A nanobody against the archaeal ribonuclease VapC

The surface of VapC that this nanobody covers combines exposed strands, the ends of neighboring helices and the loops between them. It offers both hydrophobic side chains to pack against and backbone groups to hydrogen bond with.

The target sequence is: MVYVEGLRGLCLDTDILVDYLRGPSEVVMSLFRLALDKDVMLSTTVINAFEVWLGVFLAPEPDRISKPTEEFLNSLVILDLDYEAAKEAGRLMATLRRKGTVIDVRDLLAGCIAKRYGLPMVTRNLRHYLRIDGLRVLPPEVALESLEKL

The starting nanobody is: QVQLVETGGGLVQAGGSLRLSCAASGSPLSIYIMGWFRQAPGKEREFVATIGRNGGWTYYADSVKGRFTISRDNGKNMVYLQMHSLKPEDTAIYYCAANAKNLNLRPENADYWGQGTQVTVSS

Predicted starting complex, target first:
Amino acid sequence: MVYVEGLRGLCLDTDILVDYLRGPSEVVMSLFRLALDKDVMLSTTVINAFEVWLGVFLAPEPDRISKPTEEFLNSLVILDLDYEAAKEAGRLMATLRRKGTVIDVRDLLAGCIAKRYGLPMVTRNLRHYLRIDGLRVLPPEVALESLEKL
Amino acid sequence: QVQLVETGGGLVQAGGSLRLSCAASGSPLSIYIMGWFRQAPGKEREFVATIGRNGGWTYYADSVKGRFTISRDNGKNMVYLQMHSLKPEDTAIYYCAANAKNLNLRPENADYWGQGTQVTVSS
């Protein structure tokens, strides 16, 4: 069982951000409401923000959806890629390559940022992150259950 | 309506310490995410630190991590910024800010601002 230790925050993967932006599922809506009520930080990484913005700028009318997207992302803490997270990502990528394991570099970087801040990654794409040692990875339903217990 | 008043600014030598206080009146602080921002002459107001409504989480600008600590005492309607290892580049007017019901605090979504307190760090 994985849960948020004592507090503090969650790091949201791109799929959760997209879920919210496109009309949130009941689970994601409840997660956001309960995080506010329970005083839990909601964050995402600059890598995830990049993925959201890429989607906006590929859309047919990017100017129309840019302002609501920016307002949403501004409501989150955006975690930066610092030198130490980049170094850890490089080390972990090398280790995984020697084992013959394939991992997307964006997932690796986002996961190492979340790990650097000591935050669990919330995602429906669990397999993308379970190979990053020391990173807690939660589906949104489990994250919600963890908030309910606070 | 909450009113925010900062105190504790002043002149300090590099390497020194200061503690800023933000006193709130008119509303309980417990309904607000609180933060500190600063503005140096000729620069944009920049983020320093935020704290959740009951102190459940904090978040810091990279430039102040490990040196600054934000805290709150909701019973006294106070927010604090403890500053250590001060550098000349910390020289700025420091502002306390509040937002109700938002998940984070940005200059664009702050509902209330204090008047600011000057911090000057001499070399």

Numbering runs sequentially along each chain rather than following an antibody scheme. The binder's CDR2 lies along target residues Leu36 to Met41, while its CDR3 reaches Phe32, Leu36, Leu42 and the stretch from Asn74 to Val77. Every structure and binding effect here is computed, not measured. Each design is made from, and compared with, the best one so far, which we call the template.

We begin with L103I in CDR3, where the binder's leucine rests against target Phe32, Leu36 and Leu42. For L103I, predicted binding is lower, so the template stays. Isoleucine touches target Leu76 and Val77 instead, and the binder's Asn104 loses its hydrogen bonds to the target backbone. Branching closer to the main chain probably steers the side chain away from the hydrophobic patch.

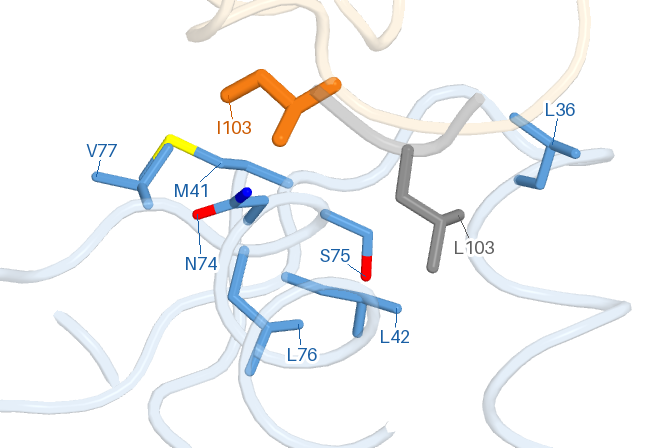
L103I, with the old side chain in gray, the new one in orange, and target residues including Leu36, Leu42, Leu76 and Val77 in blue. Throughout, dashed lines are the polar contacts of just the one model drawn; only those that persist from model to model count as bonds in the text.

R53S changes a CDR2 arginine that lies against target Leu36 and hydrogen bonds through its backbone to Asp39. In the prediction, this mutant looks like a step backward, and it is dropped. Its position on the target is uncertain. Serine could make the same backbone bond, so the likely loss is the packing of arginine's long side chain.

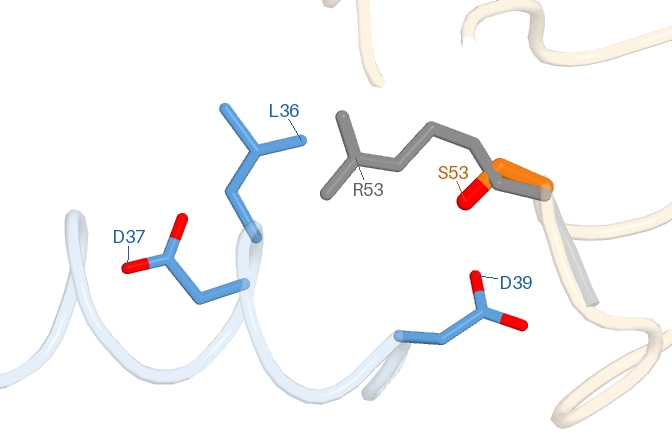
R53S beside target Leu36, Asp37 and Asp39.

W57F replaces the CDR2 tryptophan that hydrogen bonds to target Asp39 and covers Asp39, Val40 and Met41. With W57F in place, modelled binding is weaker than for the template, which keeps Trp57. Phenylalanine touches the same residues, but the hydrogen bond disappears, the binder shifts, and its Tyr59 leaves target Leu79. The indole NH may help hold the whole interface in register.

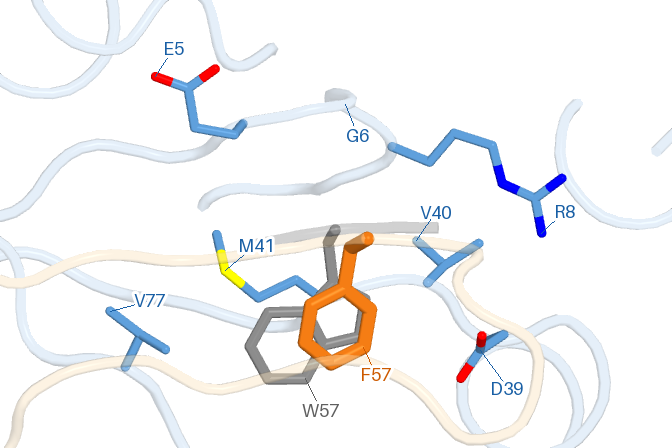
W57F among target residues including Arg8, Asp39, Val40 and Met41.

G52P alters a CDR2 glycine that only grazes target Asp39. This substitution is predicted to impair binding severely and is discarded. No reliable arrangement of the complex emerges. Proline restricts the backbone, which could distort the loop that follows.

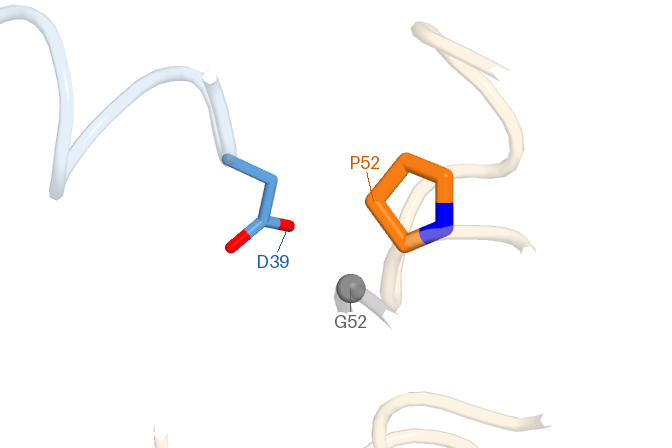
G52P near target Asp39.

N104L takes us to CDR3, where the asparagine pairs backbone to backbone with target Ser75, hydrogen bonds to the backbone of Leu76, and touches Leu76 and Val77. Against the target, N104L makes for a far worse predicted binder, so Asn104 stays. The variant cannot be placed with confidence. Leucine is close to asparagine in size, which suggests that polarity matters beside this exposed backbone.

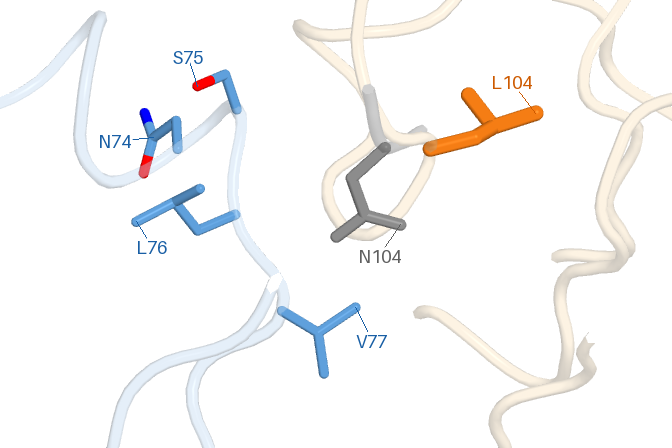
N104L laid onto the template's pose, with target Asn74, Ser75, Leu76 and Val77.

G52T puts threonine in place of the binder glycine at the edge of target Asp39. With G52T applied, binding is expected to be greatly reduced, and the template is unchanged. There are no trustworthy new contacts to inspect, but a branched side chain may crowd a loop that relies on glycine's small size or flexibility.

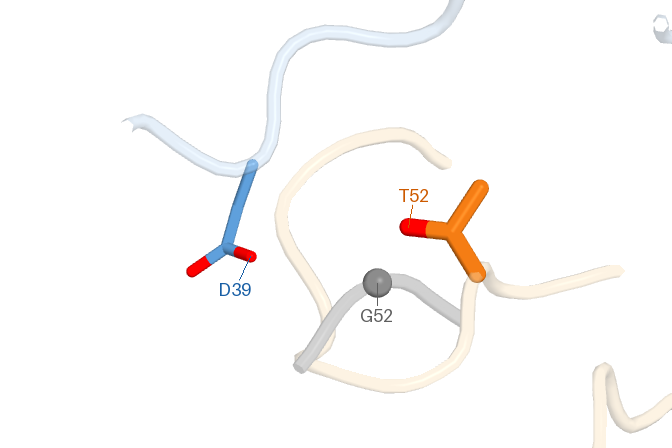
G52T near target Asp39.

N104H exchanges the binder asparagine running along target Ser75 to Val77 for a polar ring. For N104H, computed binding is lower, and the design is set aside. The binder shifts, leaving His104 against target Asn74 without the former backbone bonds, while its Leu103 comes away from target Leu36 and Leu42. In this template, accommodating the ring seems to cost the neighboring residue its grip.

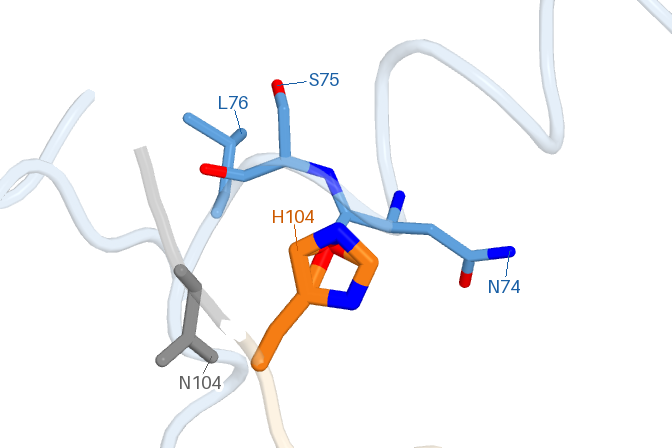
N104H with the old binder laid onto the new pose, beside target Asn74, Ser75 and Leu76.

G52Y places a large aromatic residue where the binder's glycine scarcely meets target Asp39. This mutant looks like a long step backward in predicted binding, so Gly52 remains. Again the complex is poorly defined. Since proline, threonine and tyrosine all fare badly, the position probably needs either very little bulk or a backbone shape that glycine adopts easily.

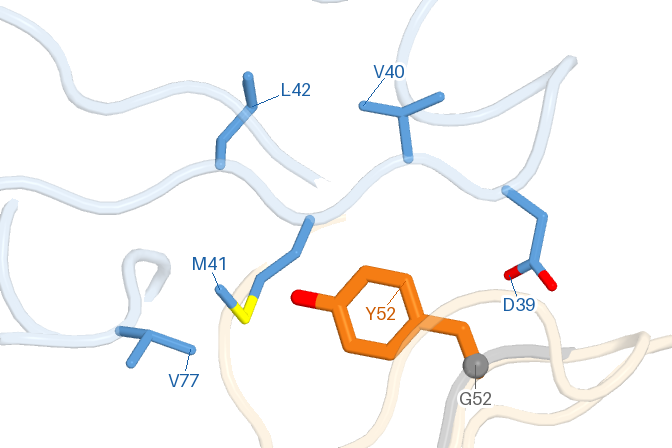
G52Y laid onto the template's pose, with target Asp39 to Leu42 and Val77.

N104I and N109L come together in CDR3, where Asn104 bonds to the backbone of target Ser75 and Leu76, and Asn109 just brushes target Asn74. With both in place, modelled binding is far weaker than for the template, and neither is kept. The binder has no dependable placement. We cannot divide the blame, although the result agrees with N104L in disfavoring an aliphatic side chain at 104.

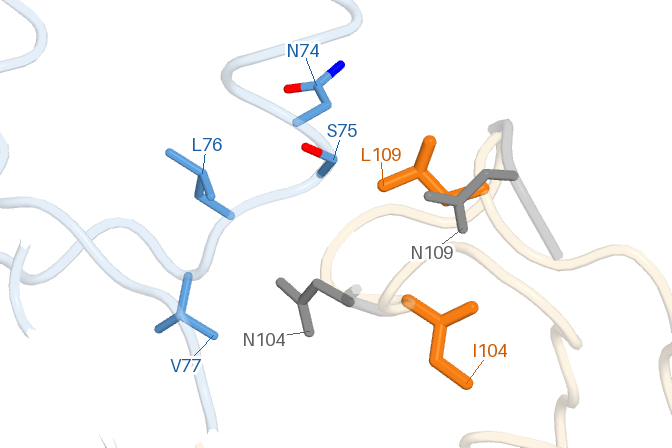
N104I and N109L laid onto the template's pose, with target Asn74 to Val77.

N54R and G56R change two CDR2 residues that bond through their own backbones, both to target Asp39 and Gly56 also to target Arg8. The pair is predicted to improve binding, and this design becomes the template. The old bonds survive, and both arginines lie against Asp39. Arg54 also touches target Lys38 and bonds to the backbone of Asp37 and Lys38, while Arg56 bonds to the target backbone at Leu7, Lys38 and Asp39. Long, positive hydrogen bond donors plausibly suit these carbonyls and nearby aspartates, though neither substitution can be credited alone.

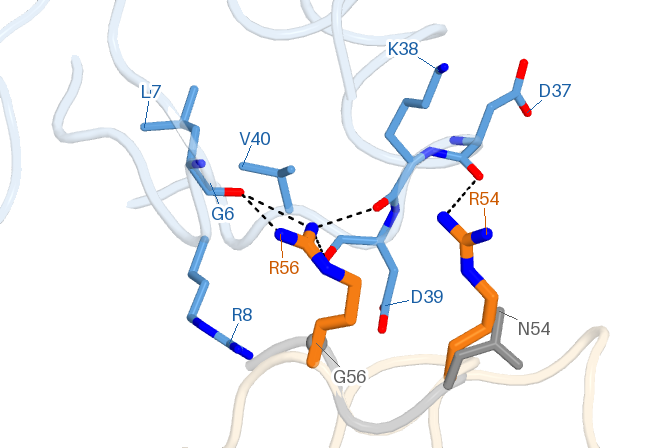
N54R and G56R with target residues including Leu7, Arg8, Asp37, Lys38 and Asp39.

R56Y and N104R affect both binder loops, replacing the arginine that reaches the target backbone at Leu7, Lys38 and Asp39 and the asparagine that follows target Ser75 to Val77. Together they make for a worse predicted binder, and the template stands. Tyr56 leans on target Arg8 and Asp39 but lacks arginine's bonds to the target backbone, and Arg104 hardly reaches target Asn74 and Ser75. Lost hydrogen bonds in either loop could be responsible.

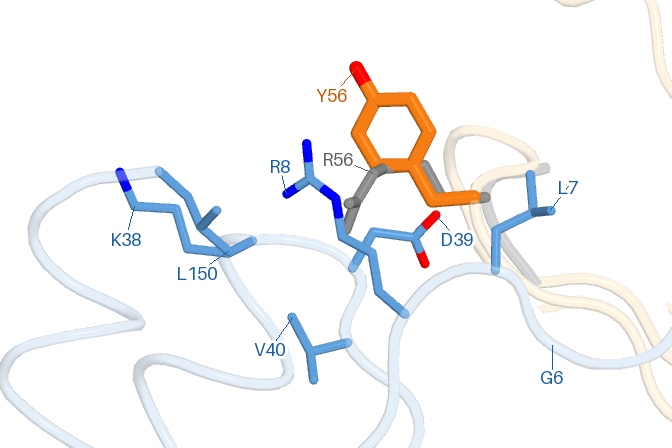
R56Y with target residues including Leu7, Arg8, Lys38 and Asp39.

R54W replaces the binder arginine that touches target Lys38 and Asp39 and bonds to the backbone of Asp37 and Lys38. With R54W applied, binding is expected to be roughly maintained, and the template keeps Arg54. Tryptophan retains only the backbone bond and packing with Asp39. Arginine's extra hydrogen bonds therefore seem dispensable here, unless the broad ring makes up for them.

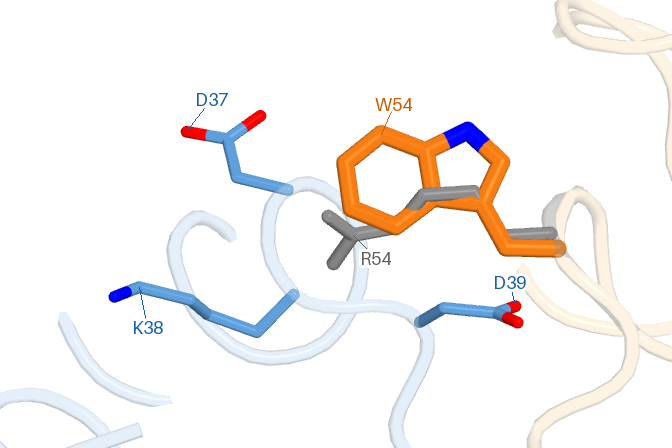
R54W beside target Asp37, Lys38 and Asp39.

L103F enlarges the CDR3 leucine that sits on target Phe32, Leu36 and Leu42. For L103F, predicted binding is higher, and Phe103 joins the two arginines in the template. The ring keeps those contacts and adds target Ala35 and Leu76, and its backbone pairs with that of Ser75. Fuller coverage of the hydrophobic patch apparently outweighs the bonds to the target backbone that binder Asn104 and Arg106 give up.

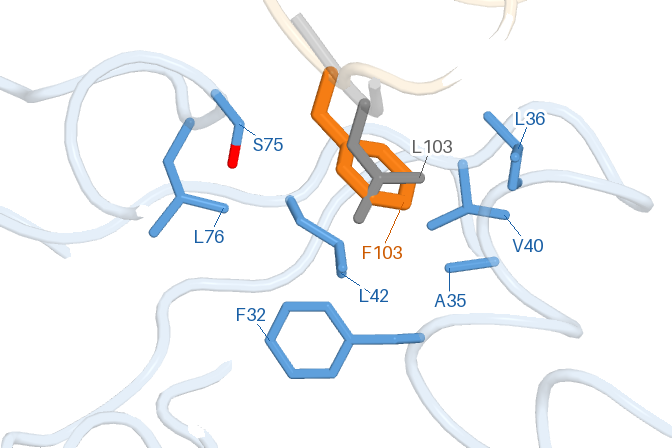
L103F with target residues including Phe32, Ala35, Leu36, Leu42 and Leu76.

W57M puts a flexible chain in place of the binder tryptophan spanning target Asp39, Val40 and Met41. By the computed result, this mutant looks like a major step backward, and it is dropped. Where it would sit is unclear. Methionine offers neither the flat ring nor the hydrogen bond donor, and both probably contribute.

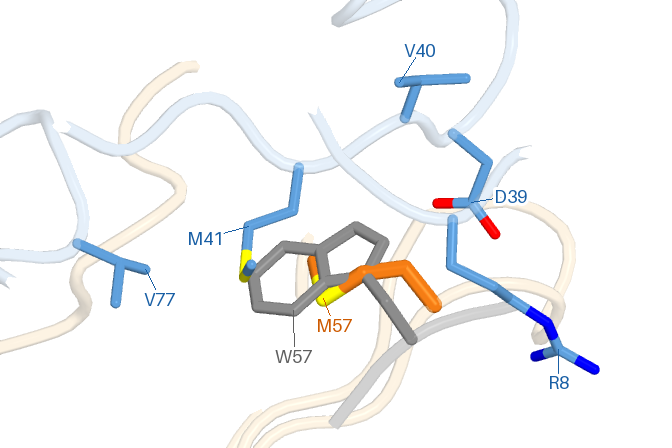
W57M with target Arg8, Asp39, Val40, Met41 and Val77.

W57K with F103L removes the binder's indole from target Asp39 to Met41 and its phenyl ring from the patch around target Leu36 and Leu42. With these in place, predicted binding is far weaker than for the template, which keeps both rings. No convincing complex forms in the model. Leu103 supports a defined interface in earlier templates, so lysine is the likelier main cause, though this design does not isolate it.

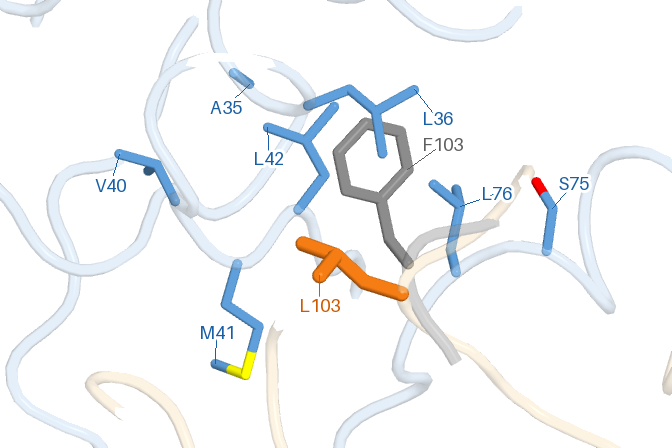
F103L, with the variant laid onto the template's pose, near target Ala35, Leu36, Leu42 and Leu76.

N104H now comes beside Phe103, where the binder's asparagine pairs with the backbone of target Ser75 and touches Leu76 and Val77. The substitution is predicted to make little difference and is not carried forward. Histidine preserves these contacts, and binder Arg106 gains hydrogen bonds to target Asn74. The same substitution is harmful in the starting design, so the improved template, perhaps through Phe103, seems to hold the loop more firmly.

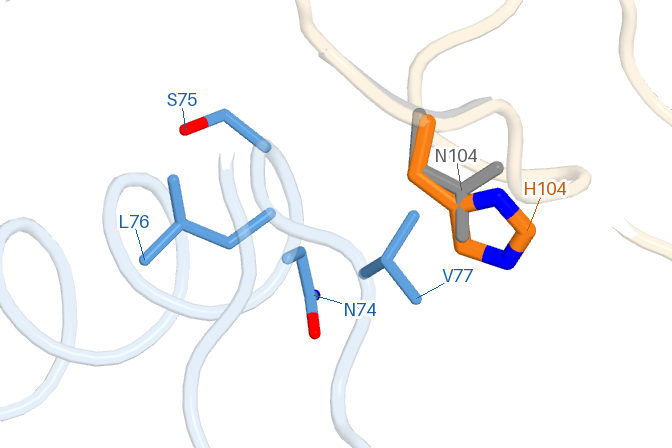
N104H beside target Asn74, Ser75, Leu76 and Val77.

N104Q lengthens by one methylene the binder side chain lying along target Ser75 to Val77. Against the target, N104Q makes for a better predicted binder and enters the template. Glutamine makes the same contacts as asparagine, and binder Arg106 regains its bond to the backbone of target Asn74. That bond also returns with histidine, without benefit, so the contacts do not explain the gain.

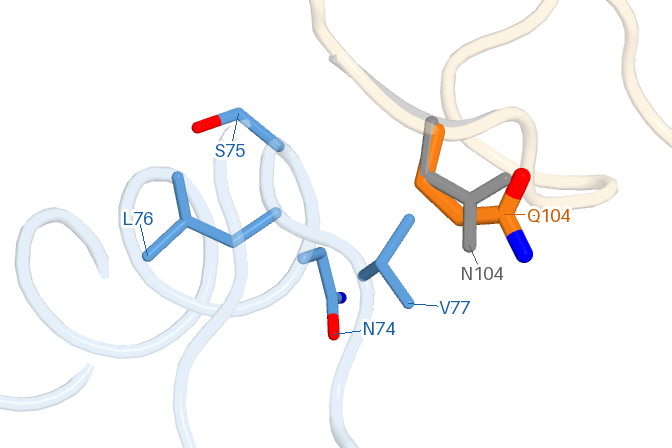
N104Q beside target Asn74, Ser75, Leu76 and Val77.

The best design overall carries N54R, G56R, L103F and N104Q. It is predicted to bind far better than the starting nanobody, and its interface is modelled with confidence.

Its sequence is: QVQLVETGGGLVQAGGSLRLSCAASGSPLSIYIMGWFRQAPGKEREFVATIGRRGRWTYYADSVKGRFTISRDNGKNMVYLQMHSLKPEDTAIYYCAANAKNFQLRPENADYWGQGTQVTVSS

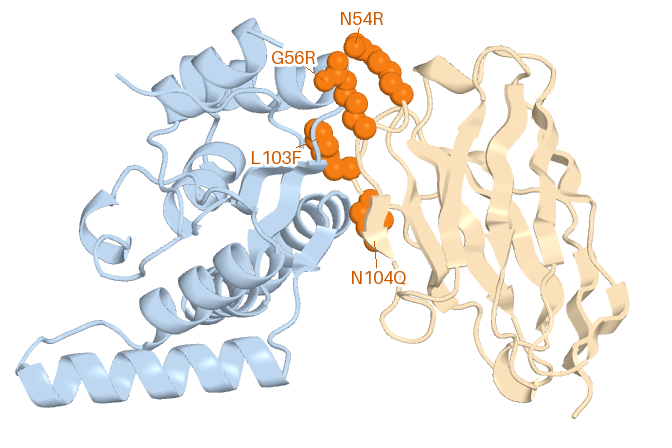
The whole final complex, with the target in pale blue, the binder in pale orange and the side chains changed from the start as orange spheres.

The predictions favor a binder that anchors an aromatic residue from each loop on VapC and surrounds them with hydrogen bonds. In CDR2, they favor Trp57 over target Asp39 to Met41, Arg53 against target Leu36, and glycine at 52, with the backbone of residues 53 to 56 gathered around target Asp39. Arginines at binder positions 54 and 56 help as a pair, though 54 also accepts tryptophan. In CDR3, they favor Phe103 on the patch formed by target Ala35, Leu36, Leu42 and Leu76, and an uncharged polar residue at 104, preferably glutamine, paired with the backbone of target Ser75.

The changes to avoid in the binder are bulk or rigidity at 52, shortening to serine at 53, loss of the indole at 57, isoleucine at 103 and aliphatic side chains at 104.